Antibody Fv variants against 7,8-dihydroneopterin aldolase

The target was 7,8-dihydroneopterin aldolase from Gammaproteobacteria: MFWSSSVATIFIEQLCVETLIGIHDWERKVPQALYFDIEAEADISAAAKSDSIDDALNYTAMAEAIEQFVYESKRLLLESLVQDLAAYLLKQFTAVQNLQITVRKPQAIAAADCAGIRVQVSRN

The starting Fv, with its heavy chain (HC) and light chain (LC) each numbered sequentially, was: VH: EVQLVESGGGLVKPGGSLRLSCAASGFTISNYYMNWVRQAPGKGLEWVSSISRRRGFTYYPDSLKGRFTISRDSAKNSLYLQMNSLRADDTAVYYCARGPLFGTKRSIGVLQYWGQGTLVTVSS VL: QPVLTQPPSVSGAPGQRITISCTGSSSNTRRQGHRHWYQQLPGTAPKLLIYGDNKRASGVPDRFSGSKSGTSASLAITGLQAEDEADYYCQSADLGVAGILTFGTGTKVTVL

Predicted starting complex, target first:
């Protein structure tokens, strides 16, 4: 059995964050629910050896960081929001090597279940 | 132990006003979606209002907008419903209910904890 | 104008299986969220049974189960018992505006 390191994917599924997003007049006044999927590849070797929360990638802290960033965002475009969120998470969670963020906006297109944007970023 | 205790119900004449209170214990009220739900005698459950966690976005059905106002006081750990221009069809038991800490697509809108309700009677 | 329609009543004998439907209506069904189910015993506040279509709340017996197909959800009670005689409500949130909630019309369950 071979591995490059103790790398794991830590994920958050369909985290709901309500915020003001979009360019239309009603979107400036009415919060919309956004749904986030996060997949973060991280080295878990330190947490696995120590069994310490201080060494673990804290998915609760990540969910809180996403919520705060998205709620406080003044961005109009979902593209800007998700790109900057990805950069923010990489800065805040240094154990993360690769990050995929999918965001879905249910009110974007009436005839569809949602529209959305997926980004994938790496530390290098 | 999570507890929700409603108060402030009573008899009021049409056109009058009433403020309901819900004292929360066992959790910090601003960390959760909080809701008012009512039930007229012999009738089903009807959603009245919600307030989101943290920043406190408020939500109302169109039929109640302008007459009812939800609010909370973090220092008193309490939820309120201000009811104005009351009508006979506002007669109901009013319940306070707690939503989730983090909302996901699967869990948004769930009402896990309920108070025992307070009766509002609107009658001449 | 979202509406969640339930049968007004359902009855069964002790030990039987019953189901309660909860059907979303109209053109906005794509924004109706996962279904949650509540039991209301006579004279009491509602109690959460099922959330997210099929997840049992803590302390709920496994004879209560939920499912969803398309816009229609179902609560099943197997091994029906006298204490299951109550009103049952489905409920969901708007997927676009999560603070907007809708209750089903309610179902009275009678144990014969």
């Amino acid at each position: 059995m071979f591995w490059s390191s103790s790398v794991a994917t830590i994920f958050i599924e369909q985290l709901c964050v309500e915020t003001l997003i979009g360019i239309h007049d009603w979107e400036r006044k009415v919060p919309q629910a956004l749904y986030f999927d996060i997949e973060a590849e991280a080295d878990i070797s330190a947490a696995a050896k120590s069994d310490s929360i201080d060494d673990a990638l804290n998915y609760t802290a990540m969910a809180e960081a996403i919520e705060q960033f998205v709620y406080e965002s003044k961005r109009l475009l979902l593209e800007s929001l998700v790109q900057d969120l990805a950069a923010y998470l990489l800065k805040q969670f240094t154990a993360v090597q690769n990050l995929q963020i999918t965001v879905r906006k249910p009110q974007a297109i009436a005839a569809a279940d949602c529209a959305g944007i997926r980004v994938q970023v790496s530390r290098n | 132990e999570v507890q929700l205790v409603e108060s402030g119900g009573g008899l009021v004449k049409p056109g009058g006003s009433l403020r309901l209170s819900c004292a929360a214990s066992g959790f910090t009220i601003s960390n959760y979606y909080m809701n008012w739900v009512r039930q007229a005698p012999g009738k089903g459950l009807e959603w009245v209002s919600s307030i989101s966690r943290r920043r406190g976005f408020t939500y109302y059905p169109d039929s109640l907008k302008g007459r009812f106002t939800i609010s909370r006081d973090s220092a008193k750990n309490s939820l309120y419903l201000q009811m104005n221009s009351l009508r006979a069809d506002d007669t109901a038991v009013y319940y306070c209910a707690r939503g989730p800490l983090f909302g996901t697509k699967r869990s948004i809108g769930v009402l896990q904890y309920w108070g025992q309700g307070t009766l509002v009677t609107v009658s001449s | 104008q979202p509406v969640l329609t339930q049968p007004p009543s359902v009855s069964g004998a002790p030990g039987q299986r019953i189901t309660i439907s909860c059907t979303g209506s109209s053109s906005n069904t794509r924004r109706q969220g996962h279904r949650h189910w509540y039991q209301q015993l006579p004279g009491t506040a509602p109690k959460l049974l099922i959330y997210g279509d099929n997840k049992r709340a803590s302390g709920v017996p496994d004879r209560f189960s939920g499912s969803k197909s398309g816009t229609s959800a179902s609560l099943a009670i197997t091994g029906l018992q006298a204490e299951d005689e109550a009103d049952y409500y489905c409920q969901s949130a708007d997927l676009g505006v999560a603070g907007i909630l809708t209750f089903g019309t309610g179902t009275k369950v009678t144990v014969l």

Nothing was tested at the bench, and all structures and effects on binding are a model's predictions.

Candidate 1, HC F57W + HC F102K, ranked lower than the starting design, which remained the baseline. HC W57 kept the packing on target P31 and Y71 and added a hydrogen bond to the target E18 backbone. HC F102 had lain against target L15, T60, A63, E64 and E67, whereas the lysine only grazed target E13 and Q14. The Fv shifted, breaking the HC R53 salt bridge to target E67 and the HC G103 backbone hydrogen bond to target C16. Lysine was probably a poor substitute for the ring, despite the acidic residues nearby.

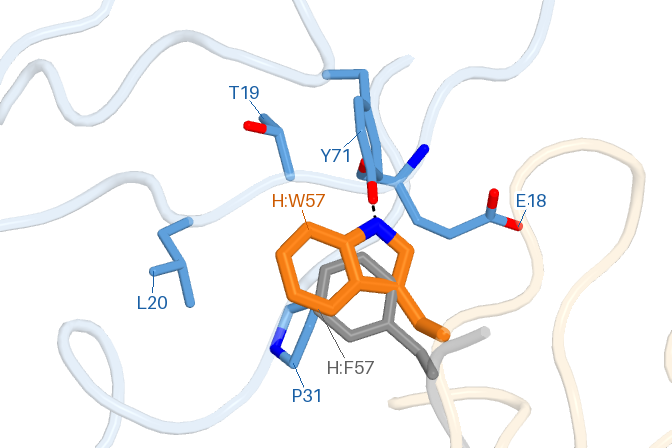
HC F57W beside target E18, T19, L20, P31 and Y71, with the old side chain gray, the new one orange and target residues blue. These views use one predicted model apiece and draw its polar contacts as dashes; only those that persist from model to model count as bonds in the text.

With HC K105N + LC L95F, candidate 2, computed binding went down sharply. In the baseline, HC K105 paired its backbone with target Q14 and rested against target Q14 and Y35, while the LC L95 backbone hydrogen-bonded to target Y35. The variant could not be placed reliably, so its contacts are unknown. Asparagine may have been too short to replace the lysine's packing, but neither mutation was tried alone.

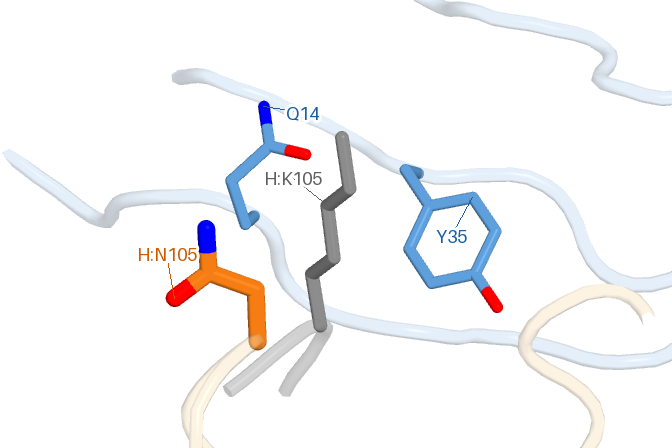
HC K105N, overlaid on the baseline pose, with target Q14 and Y35.

Candidate 3 carried HC S52K + HC R54Y and ranked far lower. HC S52 had made only glancing contact with target E18, as had HC R54 with target E64, E67 and Q68. The model found no dependable binding mode, and such faint original contacts do little to explain the size of the drop.

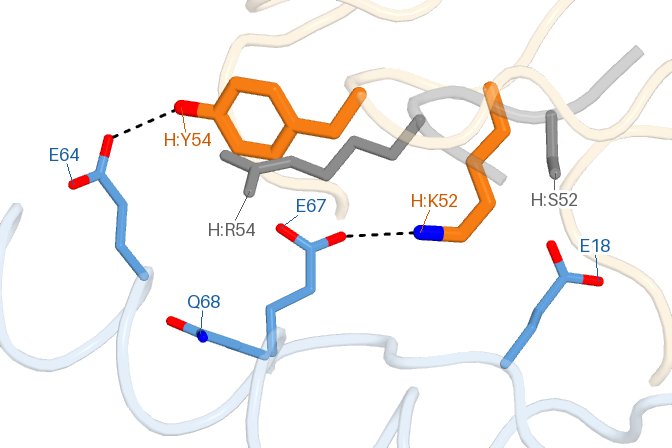
HC S52K + HC R54Y with target E18, E64, E67 and Q68.

Candidate 4, LC L95I, left computed binding about unchanged. Isoleucine preserved the backbone hydrogen bond to target Y35 and added packing against target Y35 and P106, while HC R54 picked up a hydrogen bond to target Q68. The extra contacts brought no clear benefit, and the mutation was not kept.

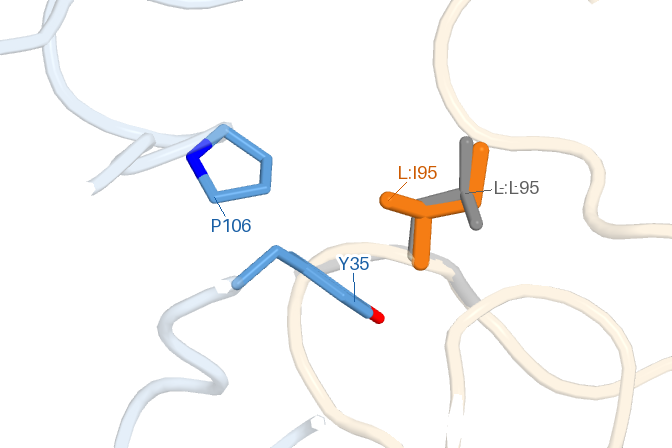
LC L95I with target Y35 and P106.

In candidate 5, HC Y33R, the modelled interface improved greatly. The tyrosine's hydrogen bond to target E18 became a salt bridge, and pairing that carboxylate with a positive side chain was the likely source of the gain. HC F57 also settled against target E18 and T19, although HC I108 lost its packing on target Y35 and LC A98 its backbone hydrogen bond to target E18. This candidate became the baseline.

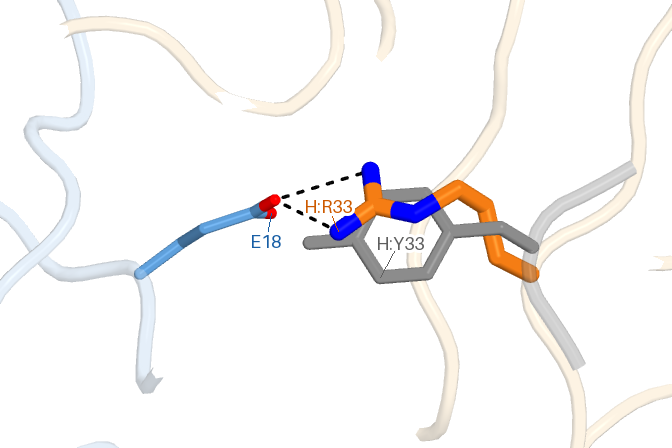
HC Y33R with target E18.

Candidate 6, HC S52K + LC G96L, ranked far below the new baseline. HC S52 had sat at the edge of target E18, and LC G96 had paired backbone to backbone with target A33. No trustworthy pose emerged for the variant. Both candidates containing HC S52K had now fared this way, suggesting too little room for lysine there, though each carried a second mutation.

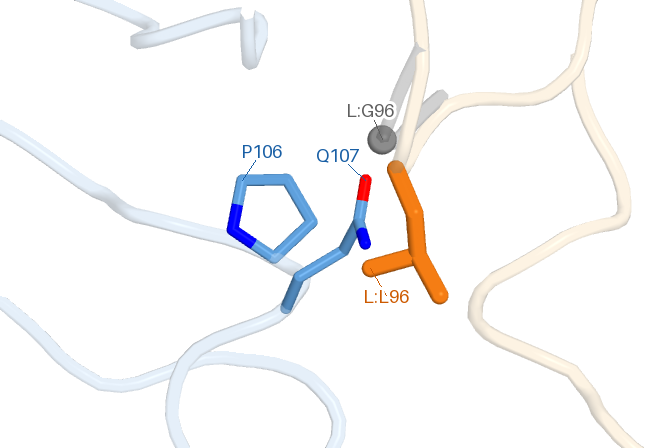
LC G96L, overlaid on the baseline pose, with target P106 and Q107.

Candidate 7 combined LC R31T + LC L95W, and computed binding went down. LC R31 had leaned on target Q107, but the shorter threonine made no lasting contact. LC W95 retained the backbone hydrogen bond to target Y35 and spread over target Y35, P106, D113 and C114. Either losing the arginine outweighed that broader packing, or the bulky indole carried a cost of its own.

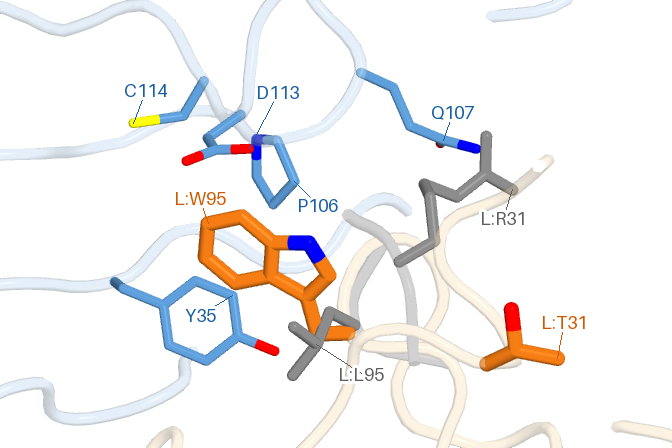
LC R31T + LC L95W with target Y35, P106, Q107, D113 and C114.

For candidate 8, HC F57I + HC F102N, the modelled interface deteriorated severely. HC F57 had covered target E18, T19, L20 and P31, while isoleucine met target P31 and Y71. HC N102 gave up the phenylalanine's whole patch apart from a brush with target E67. The pose moved, and HC R55 lost its hydrogen bond to the target Y71 backbone. The smaller side chains probably could not replace the flat faces of the rings, though the share of each is unknown.

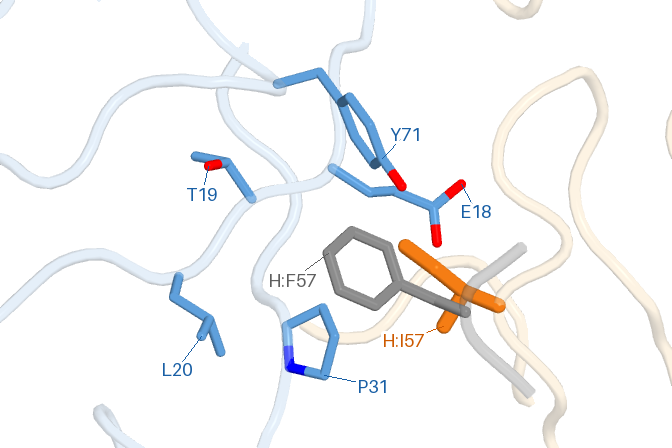
HC F57I with target E18, T19, L20, P31 and Y71.

HC F102Y + HC K105P, candidate 9, ranked much lower. HC Y102 held on to target L15 but left the helical target residues T60, A63, E64 and E67, perhaps because its hydroxyl did not fit. HC P105 still lay against target Q14 and Y35, but the backbone hydrogen bond to target Q14 was gone, consistent with proline's missing amide hydrogen and restricted geometry. Either loss could have driven the result.

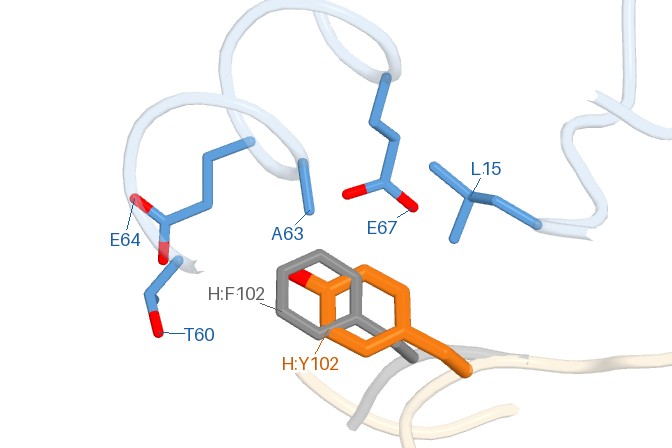
HC F102Y with target L15, T60, A63, E64 and E67.

Candidate 10 paired HC T104N + HC K105P, and computed binding fell steeply. HC T104 had only skimmed target E13, Q14 and C16, and the variant's placement was too uncertain to give new contacts. Proline, shared with candidate 9, was the likelier culprit, since it may again have disrupted backbone pairing with the target strand at Q14.

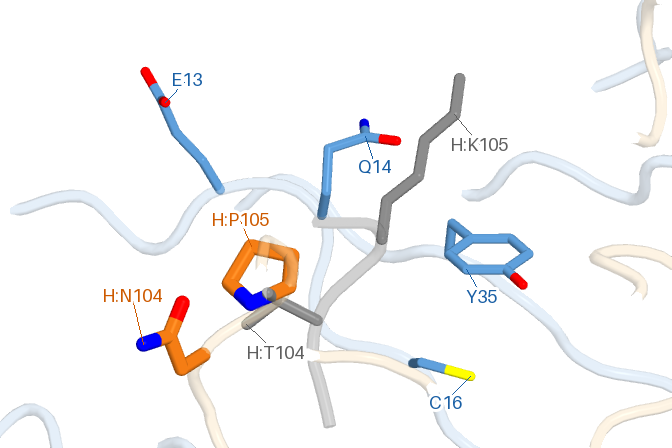
HC T104N + HC K105P, overlaid on the baseline pose, with target E13, Q14, C16 and Y35.

Candidate 11, HC I108V, ranked about level with the baseline. Isoleucine had packed against target C16, while valine, one carbon smaller, just reached target C16 and Y35. That bit of packing apparently mattered little. The baseline kept isoleucine.

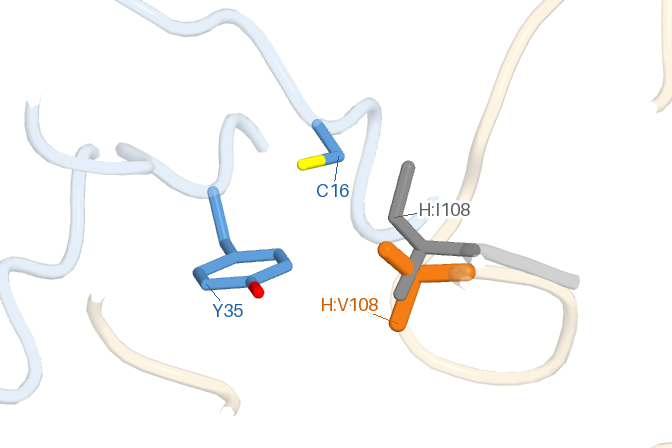
HC I108V with target C16 and Y35.

With HC F102Q + HC K105N, candidate 12 ranked far lower. Polar amides replaced both the ring that sat between target L15 and the neighbouring helix and the long side chain that lay along target Q14 and Y35. The model could not settle on a pose. The result matched the other replacements at these positions, without separating their contributions.

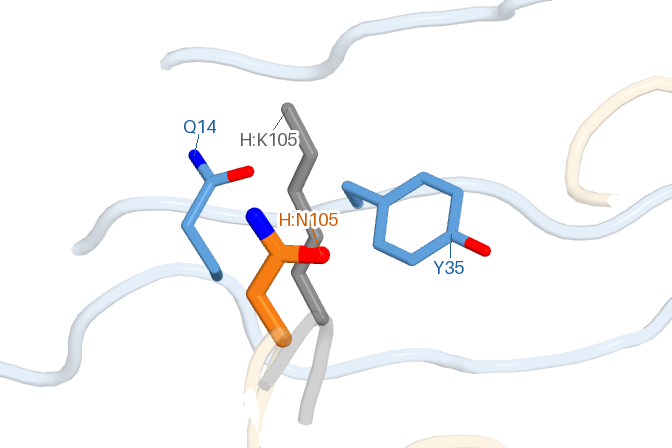
HC K105N, overlaid on the baseline pose, with target Q14 and Y35.

In candidate 13, HC F57R + LC L95I, the modelled interface deteriorated. HC R57 hydrogen-bonded to the target E18 backbone and met target P31 and Y71, but lacked the ring's packing on target E18, T19 and L20. HC R55 traded its hydrogen bond to the target Y71 backbone for a salt bridge to target E72. LC I95 kept its backbone bond to target Y35 and added contact with target P106. Because LC L95I alone had been neutral on the earlier baseline, HC F57R was the more probable cause.

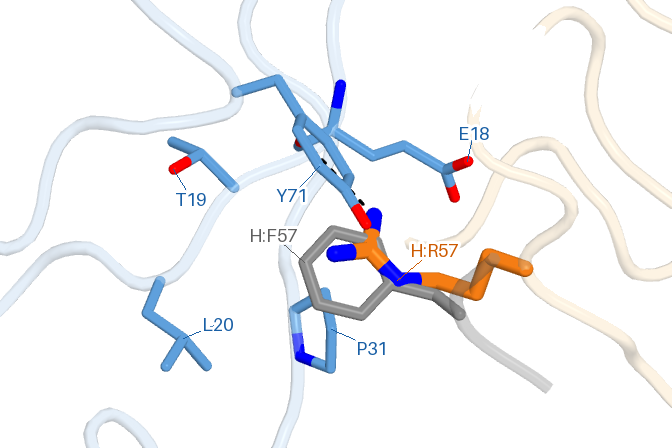
HC F57R with target E18, T19, L20, P31 and Y71.

Candidate 14 combined HC R53K + LC G96Q, and computed binding went up. HC K53 maintained the salt bridge and packing with target E67 and also reached target Y71. LC Q96 preserved the backbone pairing with target A33 while laying its new side chain against target Q107. Elsewhere, HC R33 gained a hydrogen bond to the target C16 backbone. Each mutation added contact without sacrificing the old interaction, so either may have helped, and both entered the baseline.

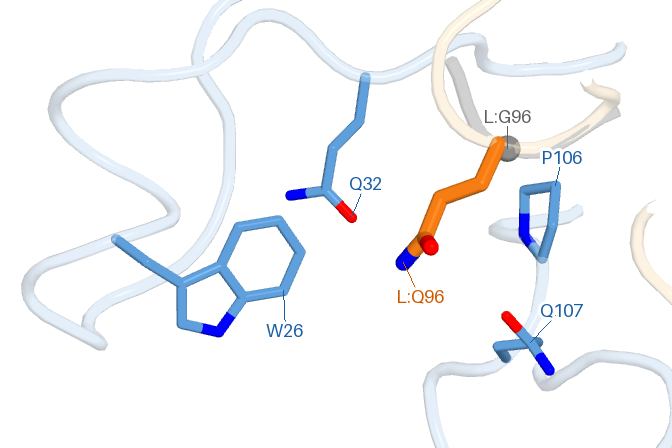
LC G96Q with target W26, Q32, P106 and Q107.

Candidate 15, HC L101N + HC G103D, ranked higher than that baseline. HC L101 had scarcely reached target E67, and asparagine made no persistent contact. HC D103 kept the backbone pairing with target C16 but put a negative charge near target E18, normally unfavorable, and HC R33 lost its bond to target C16. These local changes do not explain the gain. It may have been indirect, since HC S52 now packed against target Y71 and HC R54 gained packing and a salt bridge with target E67. Both mutations were carried forward.

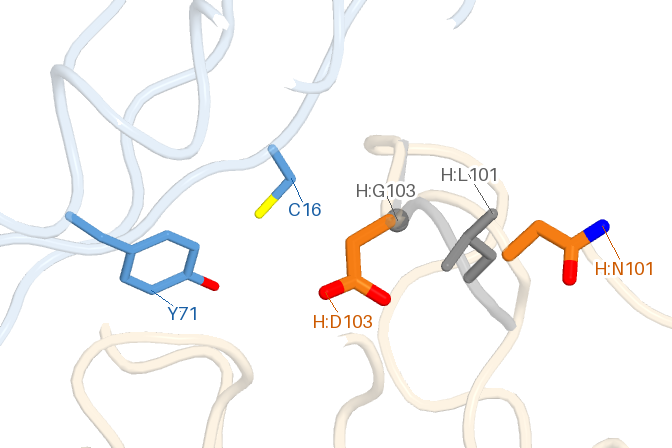
HC L101N + HC G103D with target C16 and Y71.

With LC N28H + LC G99R, candidate 16, computed binding went down. LC position 28 had no stable target contact before or after. LC G99 had been marginally in touch with target E18, and the arginine instead hydrogen-bonded to the target P31 backbone. However, HC S52 lost its packing on target Y71, as did HC K53 and HC R54 on target E67. Those losses along the helix plausibly outweighed the new bond.

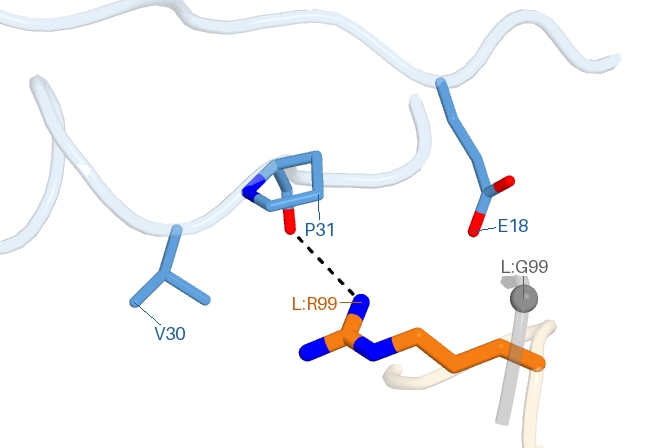
LC G99R with target E18, V30 and P31.

Candidate 17, LC R31K, made no appreciable difference to the ranking. The arginine's packing on target Q107 gave way to a lysine salt bridge with target D113, while LC R30 lost packing on target A112 and D113. The gain and losses seem to have cancelled, and the mutation was not adopted.

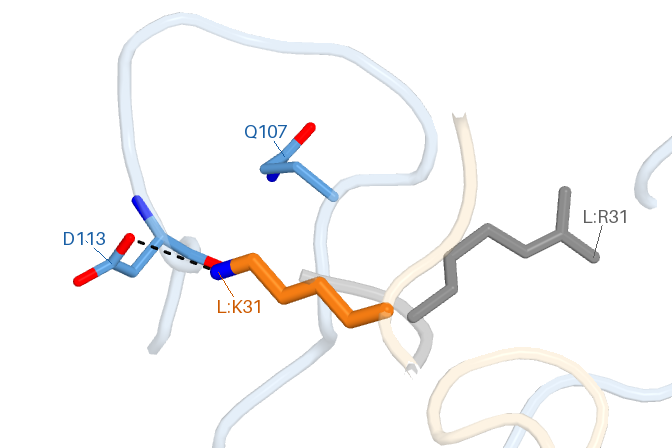
LC R31K with target Q107 and D113.

The best design overall was candidate 15, carrying HC Y33R + HC R53K + HC L101N + HC G103D + LC G96Q. It ranked far higher than the start, and its interface was predicted with confidence. Its sequence was: VH: EVQLVESGGGLVKPGGSLRLSCAASGFTISNYRMNWVRQAPGKGLEWVSSISKRRGFTYYPDSLKGRFTISRDSAKNSLYLQMNSLRADDTAVYYCARGPNFDTKRSIGVLQYWGQGTLVTVSS VL: QPVLTQPPSVSGAPGQRITISCTGSSSNTRRQGHRHWYQQLPGTAPKLLIYGDNKRASGVPDRFSGSKSGTSASLAITGLQAEDEADYYCQSADLQVAGILTFGTGTKVTVL

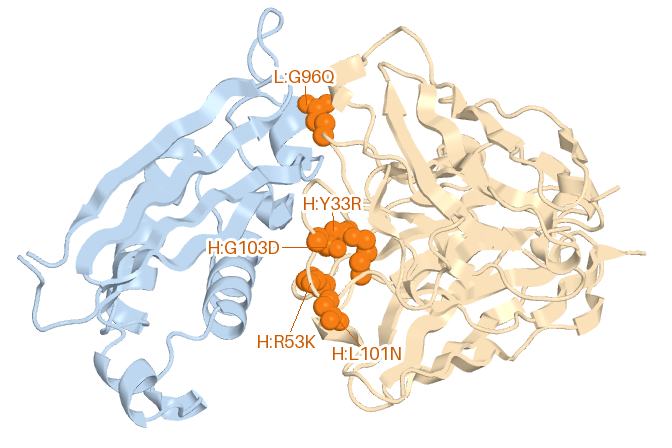
The whole final complex, with the target pale blue, the Fv pale orange and the side chains that differ from the start as orange spheres.

Against this target, the predictions favored well-placed positive charge facing acidic residues. The clearest case was arginine at HC 33 opposite target E18, the only gain traced to a single mutation. In the best design, HC K53 and HC R54 likewise paired with target E67, and LC R30 with target D113. The predictions also favored keeping phenylalanine at HC 102, between target L15 and the helix, and at HC 57, across target E18 to L20, P31 and Y71. Backbone hydrogen bonds tied HC D103, HC K105 and LC Q96 to target strand residues C16, Q14 and A33, with the long lysine also lying along target Y35. LC Q96 was favored together with HC K53, and HC N101 together with HC D103.

The predictions disfavored candidates that replaced either phenylalanine, even with another aromatic, put proline or asparagine at HC 105, or put lysine at HC 52, although all of that evidence came from paired mutations. Conservative swaps at HC 108, LC 31 and LC 95 were neutral. Larger residues at LC 95 or LC 99 brought no predicted benefit in the pairs tried, where any new contacts came alongside the loss of existing ones.